Shaping a nanobody against a DUF2007 domain

The starting design is a 124-residue nanobody that lies across two helices and the adjoining loops of its target, a DUF2007 domain-containing protein from Chloroflexota. All structures and outcomes here are predictions from a structural model, plausible but untested by experiment.

Target sequence: MVADKPDPLVKIAVARDEVEANVWKDALEQDGIKPYVKSLDPLTPLGVAPSLPASFELYVRSADEKRARWILGQDQPSG

Starting nanobody: QVQLVESGGGLVQAGDSLTLSCAASGRTFSNYAFGWFRQHPGKEREFVASISRDGRETYYADSVKGRFTISRDDVKNMVYLQMNSLKPEDTAVYYCAATPTIGPSTDRERYHYWGQGTQVTVSS

The predicted pose of the binder on its target:
């Protein structure tokens, strides 16, 4: 049976490169949170050869959002 | 993944200084904030000091403020804890730990990677 309740993916972070994305992905997986990584190249949809670093968007299911943000330290004040 | 190895512990006298080192392996060093924790006999690990990914922010436990300094060297992939004016109460096993947060964290549960620990013993 397919679940009736929506559980959308929520973007929680944008990594500067693949290494950073994997660090965050691994941390979430260790805490039992399923991460989803979307690789973006800002020039690929325009048919231009990639000359800029790709960015990586990190998503989790909405039920996991609060805990995922806590693991990544997004709930802490700067300084 | 990061692997952490502490060194520099030993037996010293009250009032002495000691520098702990933490060697981090792997190409992911710059993607972590780091902390030092310590464990007194029969107690849980307690926070000592932490430093942000970019090295610009630090936190210290009240018991060590003014005496201890955390630093990082992103070229050598090293984290340091300079311990001055050591007291017998500082006797503990000291652990280096890494967290994926951008800023420093005092919360032990955010640290995913830990070293084996190094013993510091301060005698009167």

Positions are numbered sequentially along each chain, not by an antibody scheme. The binder's CDR1 rests on the target helix bearing V19, E20 and V23, and R53 of CDR2 forms a salt bridge with E20. CDR3 spans W24, A27 and Q30 of that helix and a second patch running from target W70 to Q76. Each design is compared with the template, the best design so far, which is initially the starting sequence.

What happens with P to A at position 104, a CDR3 residue with no lasting hold on the target? Predicted binding is essentially unchanged, and the template stays. Alanine makes no lasting contact either, and the loop apparently manages without the rigid proline ring.

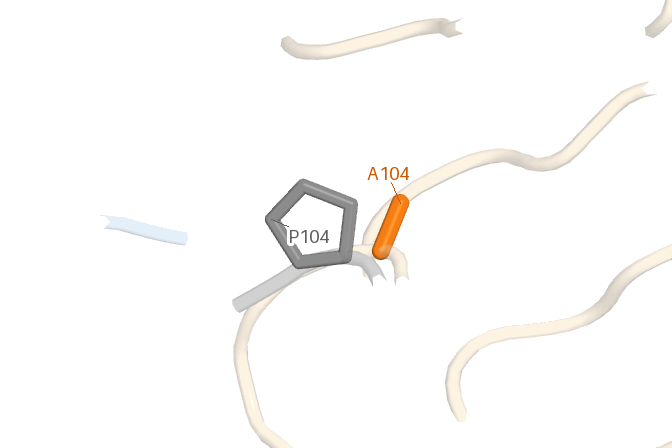
P to A at position 104, with no target residue near enough to draw; close-ups show old side chains in gray, new ones in orange and target residues in blue. These views use one predicted model apiece and draw its polar contacts as dashes; the text goes by what most predictions agree on, which may be fewer bonds.

What about H to Q at position 112, where the CDR3 histidine lies against target A27 and Q30 and hydrogen bonds to the A27 backbone? Predicted binding is improved, and this design becomes the template. Glutamine keeps both interactions with A27 but no longer leans on Q30, and binder T28 slips off target V19. A flexible amide may suit this helix surface better than a ring, though the contacts do not explain the gain.

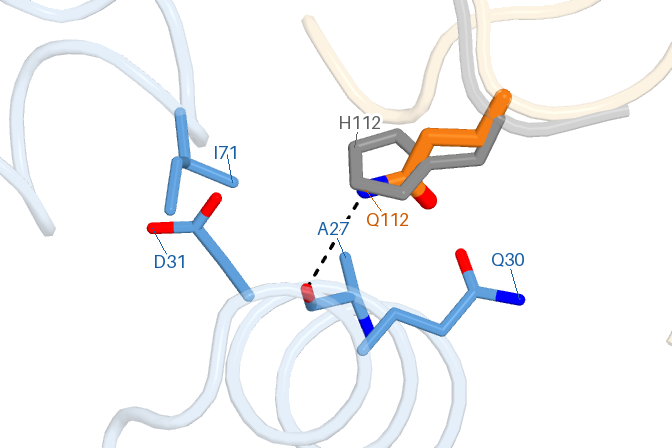
H to Q at position 112, with target A27, Q30, D31 and I71.

In CDR3, R110 rests on target W70, hydrogen bonds to its backbone and forms a salt bridge with D75. How does R to Y at position 110 fare? It is strongly disfavored by the calculation, which finds no reliable placement for the binder. Tyrosine could lie against a tryptophan, but it has no positive charge for D75, a likely cause of the loss.

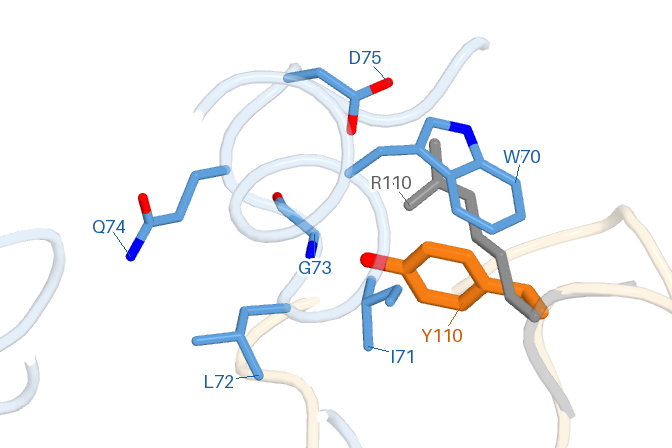
R to Y at position 110, overlaid on the template's pose, with target W70 through D75.

Does R to K at position 110 stand in for that same arginine on W70 and D75? Computed binding goes down, so the arginine stays. Lysine preserves the salt bridge and the contact with W70 but loses the backbone hydrogen bond. Charge seems to be only part of the job, since arginine's broad guanidinium group can serve several partners at once.

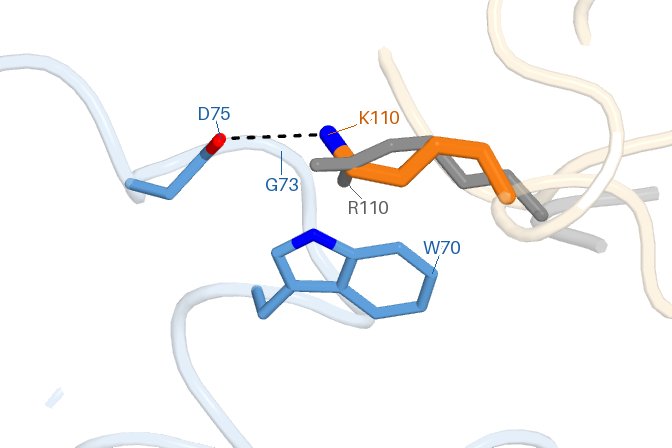
R to K at position 110, with target W70, G73 and D75.

The CDR3 residue P100 touches target A27, and its backbone hydrogen bonds to W24. What does P to V at position 100 do? The design scores about level with the template and is not adopted. Valine nestles among target V23, W24, A27, I71 and L72, but the hydrogen bond to W24 disappears. Elsewhere, binder Q1 and Y113 gain contacts with target D26 and A27, while T101 leaves L72. The gains and losses may simply cancel.

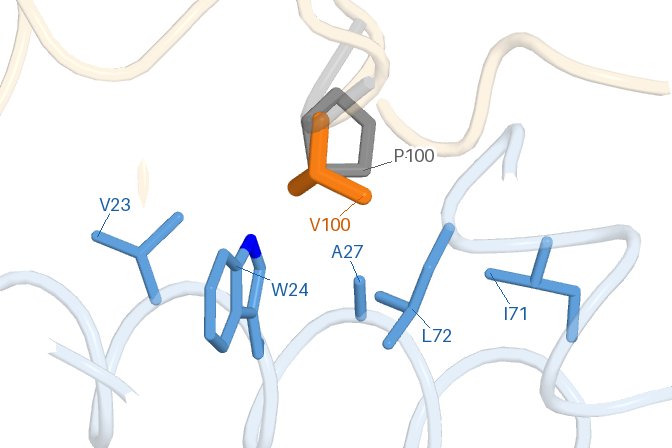
P to V at position 100, with target V23, W24, A27, I71 and L72.

Binder R53 pairs with target E20 but also sits near the like-charged R16. What comes of reversing its charge, with R to D at position 53? Predicted binding is sharply reduced, and no dependable complex emerges. Aspartate might have suited R16, but it is short and replaces attraction to E20 with repulsion, which probably matters more.

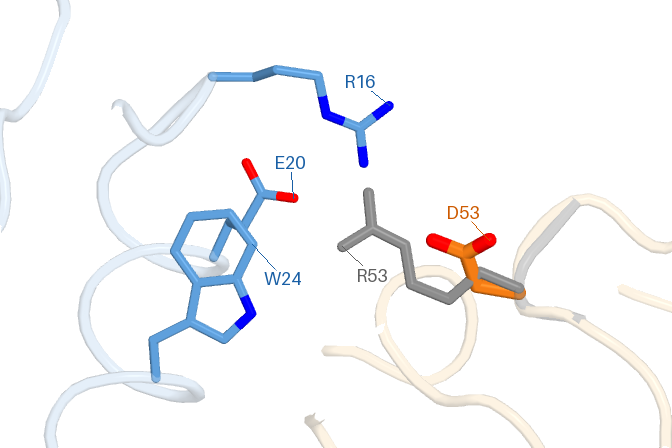
R to D at position 53, overlaid on the template's pose, with target R16, E20 and W24.

Does P to Q at position 104 matter, given that the proline has no regular partner on the target? This design scores below the template. Glutamine finds no partner either, and binder T101 loses its hold on target L72 and G73. Since alanine is tolerated, the longer polar side chain may be disturbing the loop indirectly.

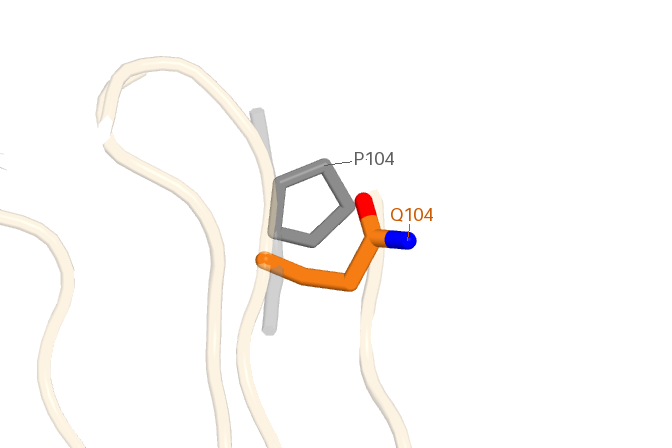
P to Q at position 104, with no target residue near enough to draw.

How does the interface respond to E to I at position 109, where the CDR3 glutamate lies against target W70? Computed binding goes down. Isoleucine touches W70 too, so the contacts offer no explanation. Its branched, nonpolar side chain may be less suited to the loop itself.

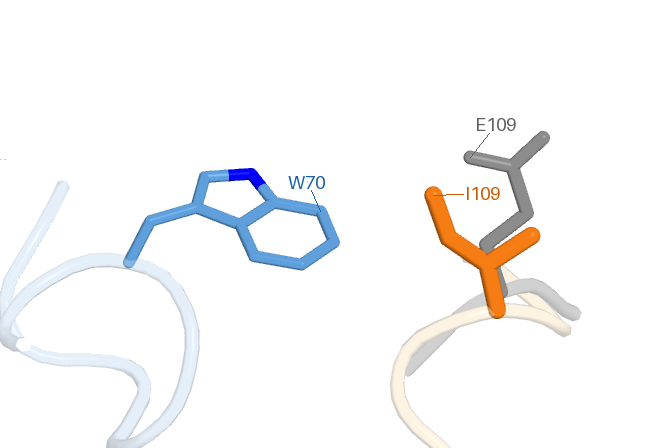
E to I at position 109, with target W70.

What of R to W at position 110, which puts an indole where arginine engages target W70 and D75? The design scores far below the template, with no trustworthy binding arrangement. As with tyrosine, an aromatic surface apparently cannot make up for the missing charge and arginine's hydrogen bonding.

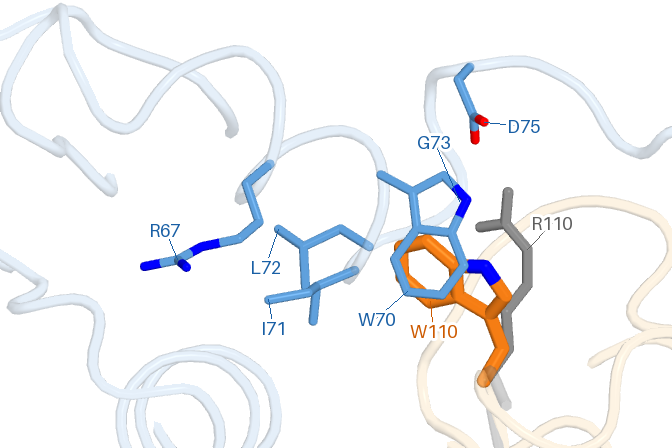
R to W at position 110, overlaid on the template's pose, with target R67, W70, I71, L72, G73 and D75.

In CDR3, T101 sits against target L72 and G73, where a helix gives way to a loop. What follows from T to Q at position 101? The calculation favors it, and it joins Q112 in the template. Glutamine touches the same residues, so no new contact accounts for the gain. Its longer reach and polar tip may fit the end of the helix better.

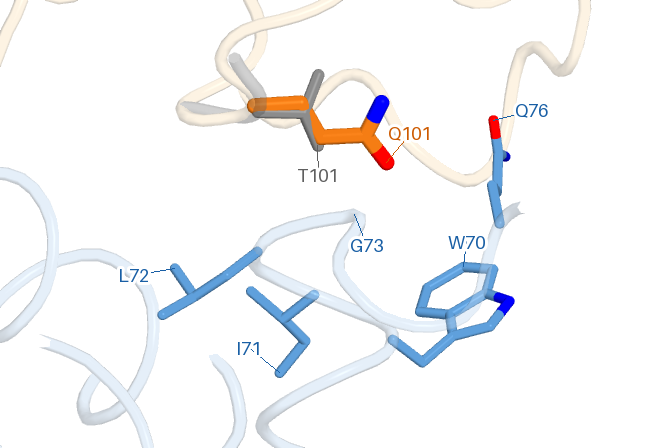
T to Q at position 101, with target W70, I71, L72, G73 and Q76.

What if R to M at position 27, I to Q at position 102 and R to W at position 110 come together? Binder R27 only grazes target V19 and I102 only grazes L72, while R110 engages W70, D75 and now Q76. Predicted binding is greatly reduced, and the binder has no convincing placement. Tryptophan at 110 does comparable harm alone, so the other substitutions cannot be judged beyond their failure to rescue it.

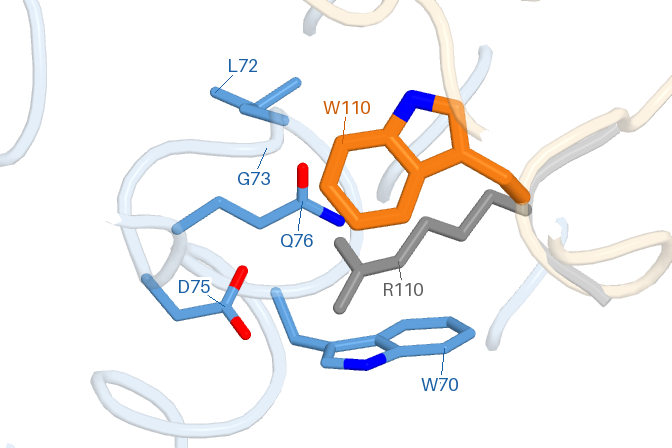
R to W at position 110, overlaid on the template's pose, with target W70, L72, G73, D75 and Q76.

And N to Y at position 31, with D to I at position 107 and R to Q at position 110? In CDR1, N31 touches target E20 and V23; in CDR3, D107 brushes W70 and R110 holds W70, D75 and Q76. Computed binding goes down steeply, leaving the shape of the complex uncertain. Losing the charge at 110 is the likeliest cause, given the earlier designs, but no substitution here is isolated.

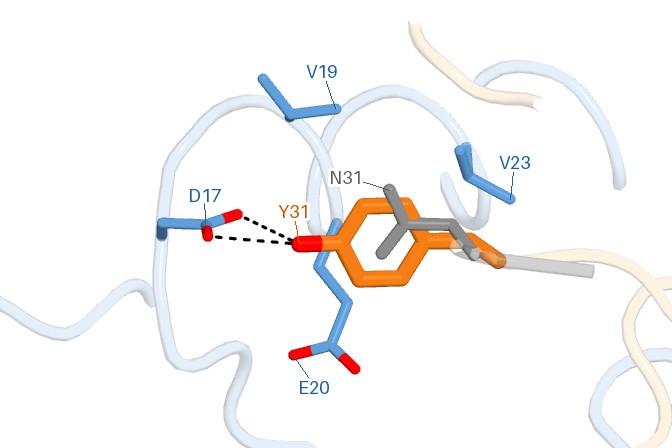
N to Y at position 31, with target D17, V19, E20 and V23.

How does N to Y at position 31 do alongside P to V at position 100 and S to T at position 105? N31 lies on target E20 and V23, P100 meets W24 and A27, and S105 in CDR3 has no consistent contact. The design scores above the template, and all three substitutions are carried forward. Y31 stretches over target D17, V19, E20 and V23 and hydrogen bonds to D17. V100 sits among V23, W24, A27 and I71, while T105 just skims Q76. Binder Q101 lets go of L72, and Q112 loses its hydrogen bond to A27. Valine alone was neutral in an earlier template, which makes tyrosine an appealing explanation, but the gain belongs to the set.

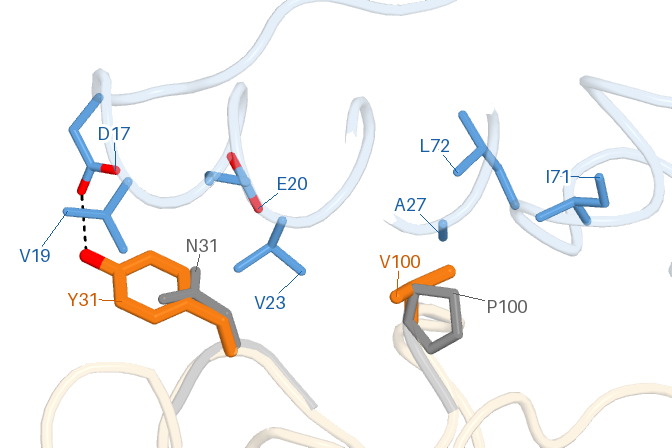
P to V at position 100 and N to Y at position 31, with target D17, V19, E20, V23, A27, I71 and L72.

With valine lodged among target V23, W24, A27 and I71, what is the effect of V to W at position 100? It is heavily disfavored by the calculation, and no credible pose is found. This hollow between the helices accepts proline or valine, so an indole is probably too large for it.

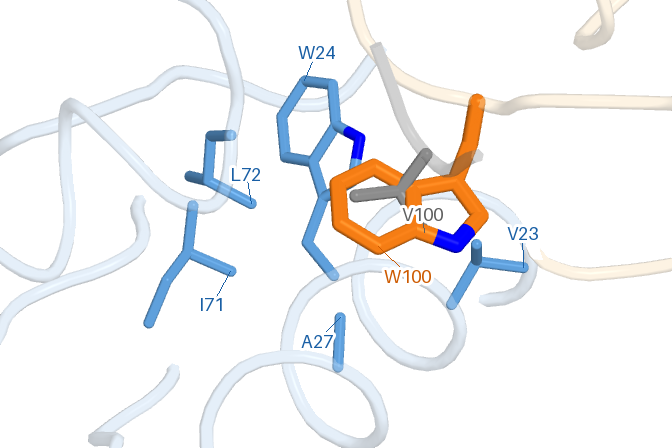
V to W at position 100, with target V23, W24, A27, I71 and L72.

What results from Y to H at position 31, Y to F at position 32 and R to A at position 53 together? Y31 bonds to target D17 and covers V19, E20 and V23, Y32 touches V23, and R53 pairs with E20. Predicted binding is much reduced. H31 stays on the helix but loses D17, F32 still touches V23, and A53 has no stable contact. Binder Y113 also loses its hydrogen bond to target Q30. The nonpolar contacts largely survive, so the missing polar links probably explain the drop, though their shares are unknown.

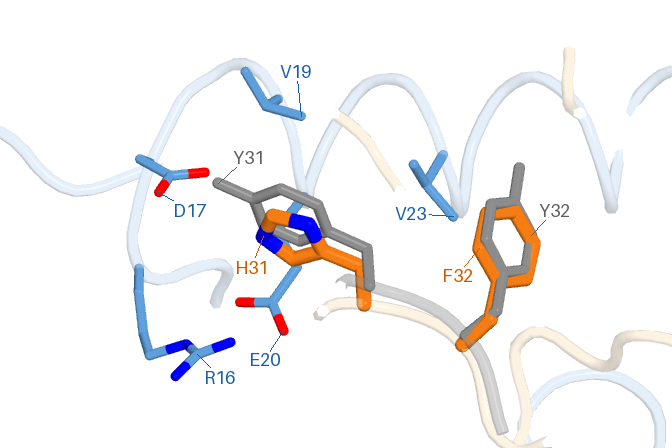
Y to H at position 31 and Y to F at position 32, with target R16, D17, V19, E20 and V23.

What does Y to F at position 31 change, removing just the hydroxyl from the ring that spans target D17 to V23? The design scores below the template. Phenylalanine still covers V19, E20 and V23 but no longer engages D17, suggesting that the hydroxyl's hydrogen bond contributes beyond the packing of the ring.

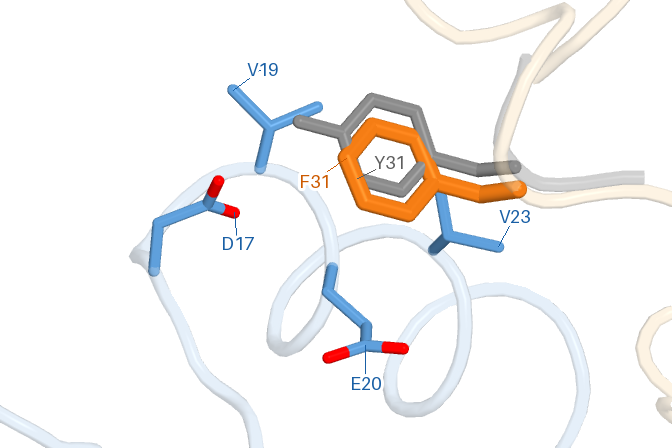
Y to F at position 31, with target D17, V19, E20 and V23.

In the present template, Q101 touches target G73 and hydrogen bonds to Q76. How does Q to H at position 101 compare? Computed binding goes down, and glutamine stays. Histidine lies on L72 and G73 without the bond to Q76. Binder I102 gains a backbone hydrogen bond with L72 and Q112 settles against Q30, but R110 loses its salt bridge with D75, and Q112 and Y113 lose their hydrogen bonds to Q30. The stiffer ring seems to shift CDR3 at the expense of its polar anchors.

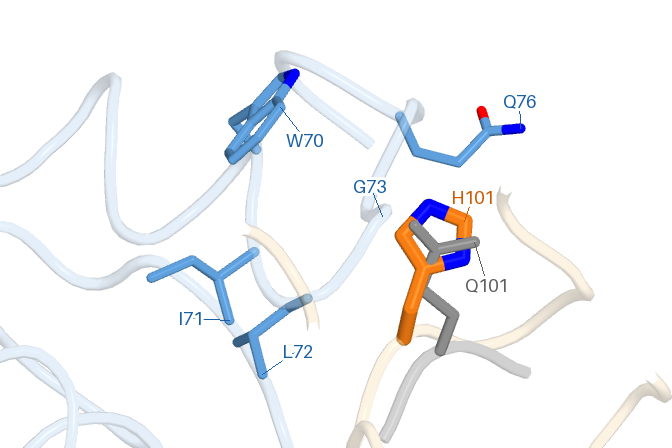
Q to H at position 101, with target W70, I71, L72, G73 and Q76.

What does Y to H at position 31 do by itself, replacing the tyrosine that bonds to target D17 and covers V19, E20 and V23? Predicted binding is reduced. Histidine keeps the helix contacts but misses D17, probably because it is shorter, and binder Y113 again loses its bond to Q30. The drop is smaller than when positions 32 and 53 also change, pointing to an added cost from those substitutions, most plausibly the lost salt bridge with E20.

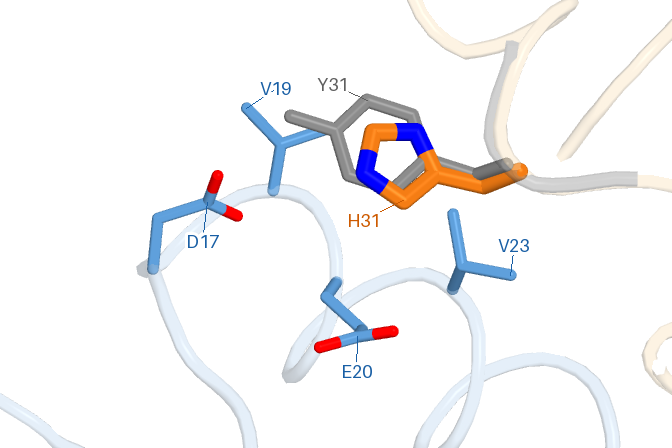
Y to H at position 31, with target D17, V19, E20 and V23.

The best design overall therefore carries N to Y at position 31, P to V at position 100, T to Q at position 101, S to T at position 105 and H to Q at position 112. Its predicted binding is far better than that of the starting design, and the modelled interface is moderately confident.

Final nanobody: QVQLVESGGGLVQAGDSLTLSCAASGRTFSYYAFGWFRQHPGKEREFVASISRDGRETYYADSVKGRFTISRDDVKNMVYLQMNSLKPEDTAVYYCAATVQIGPTTDRERYQYWGQGTQVTVSS

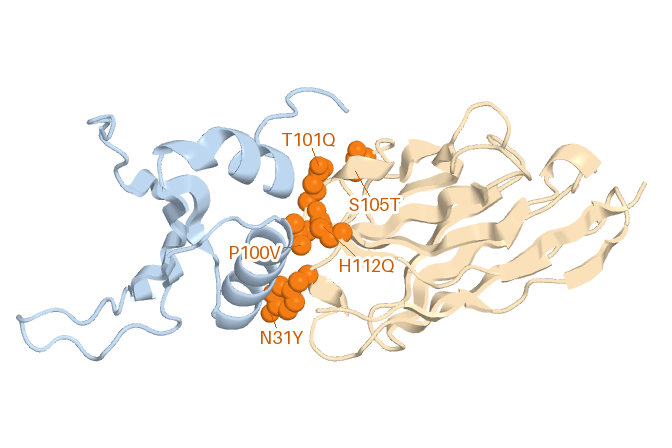
The whole final complex, with the target in pale blue, the binder in pale orange and the side chains that differ from the start as orange spheres.

So what does this target want from a binder? The predictions favor a compact nonpolar center surrounded by well-placed polar groups. At binder position 110 they favor arginine, which pairs with target D75 while holding W70, and at 53 an arginine facing E20. At 31 they favor tyrosine, whose ring covers the helix around V19 and V23 while its hydroxyl reaches D17. Position 100 suits a small nonpolar residue, valine or proline, in the hollow beside W24 and A27. Glutamine is preferred at 101, near G73 and Q76, and at 112, near A27 and Q30, while Y32 and Y113 add contacts with V23 and Q30.

The predictions argue most strongly against uncharged residues at 110, a negative charge at 53 and a bulky ring at 100. Lysine at 110, phenylalanine or histidine at 31, histidine at 101, isoleucine at 109 and glutamine at 104 carry smaller predicted costs.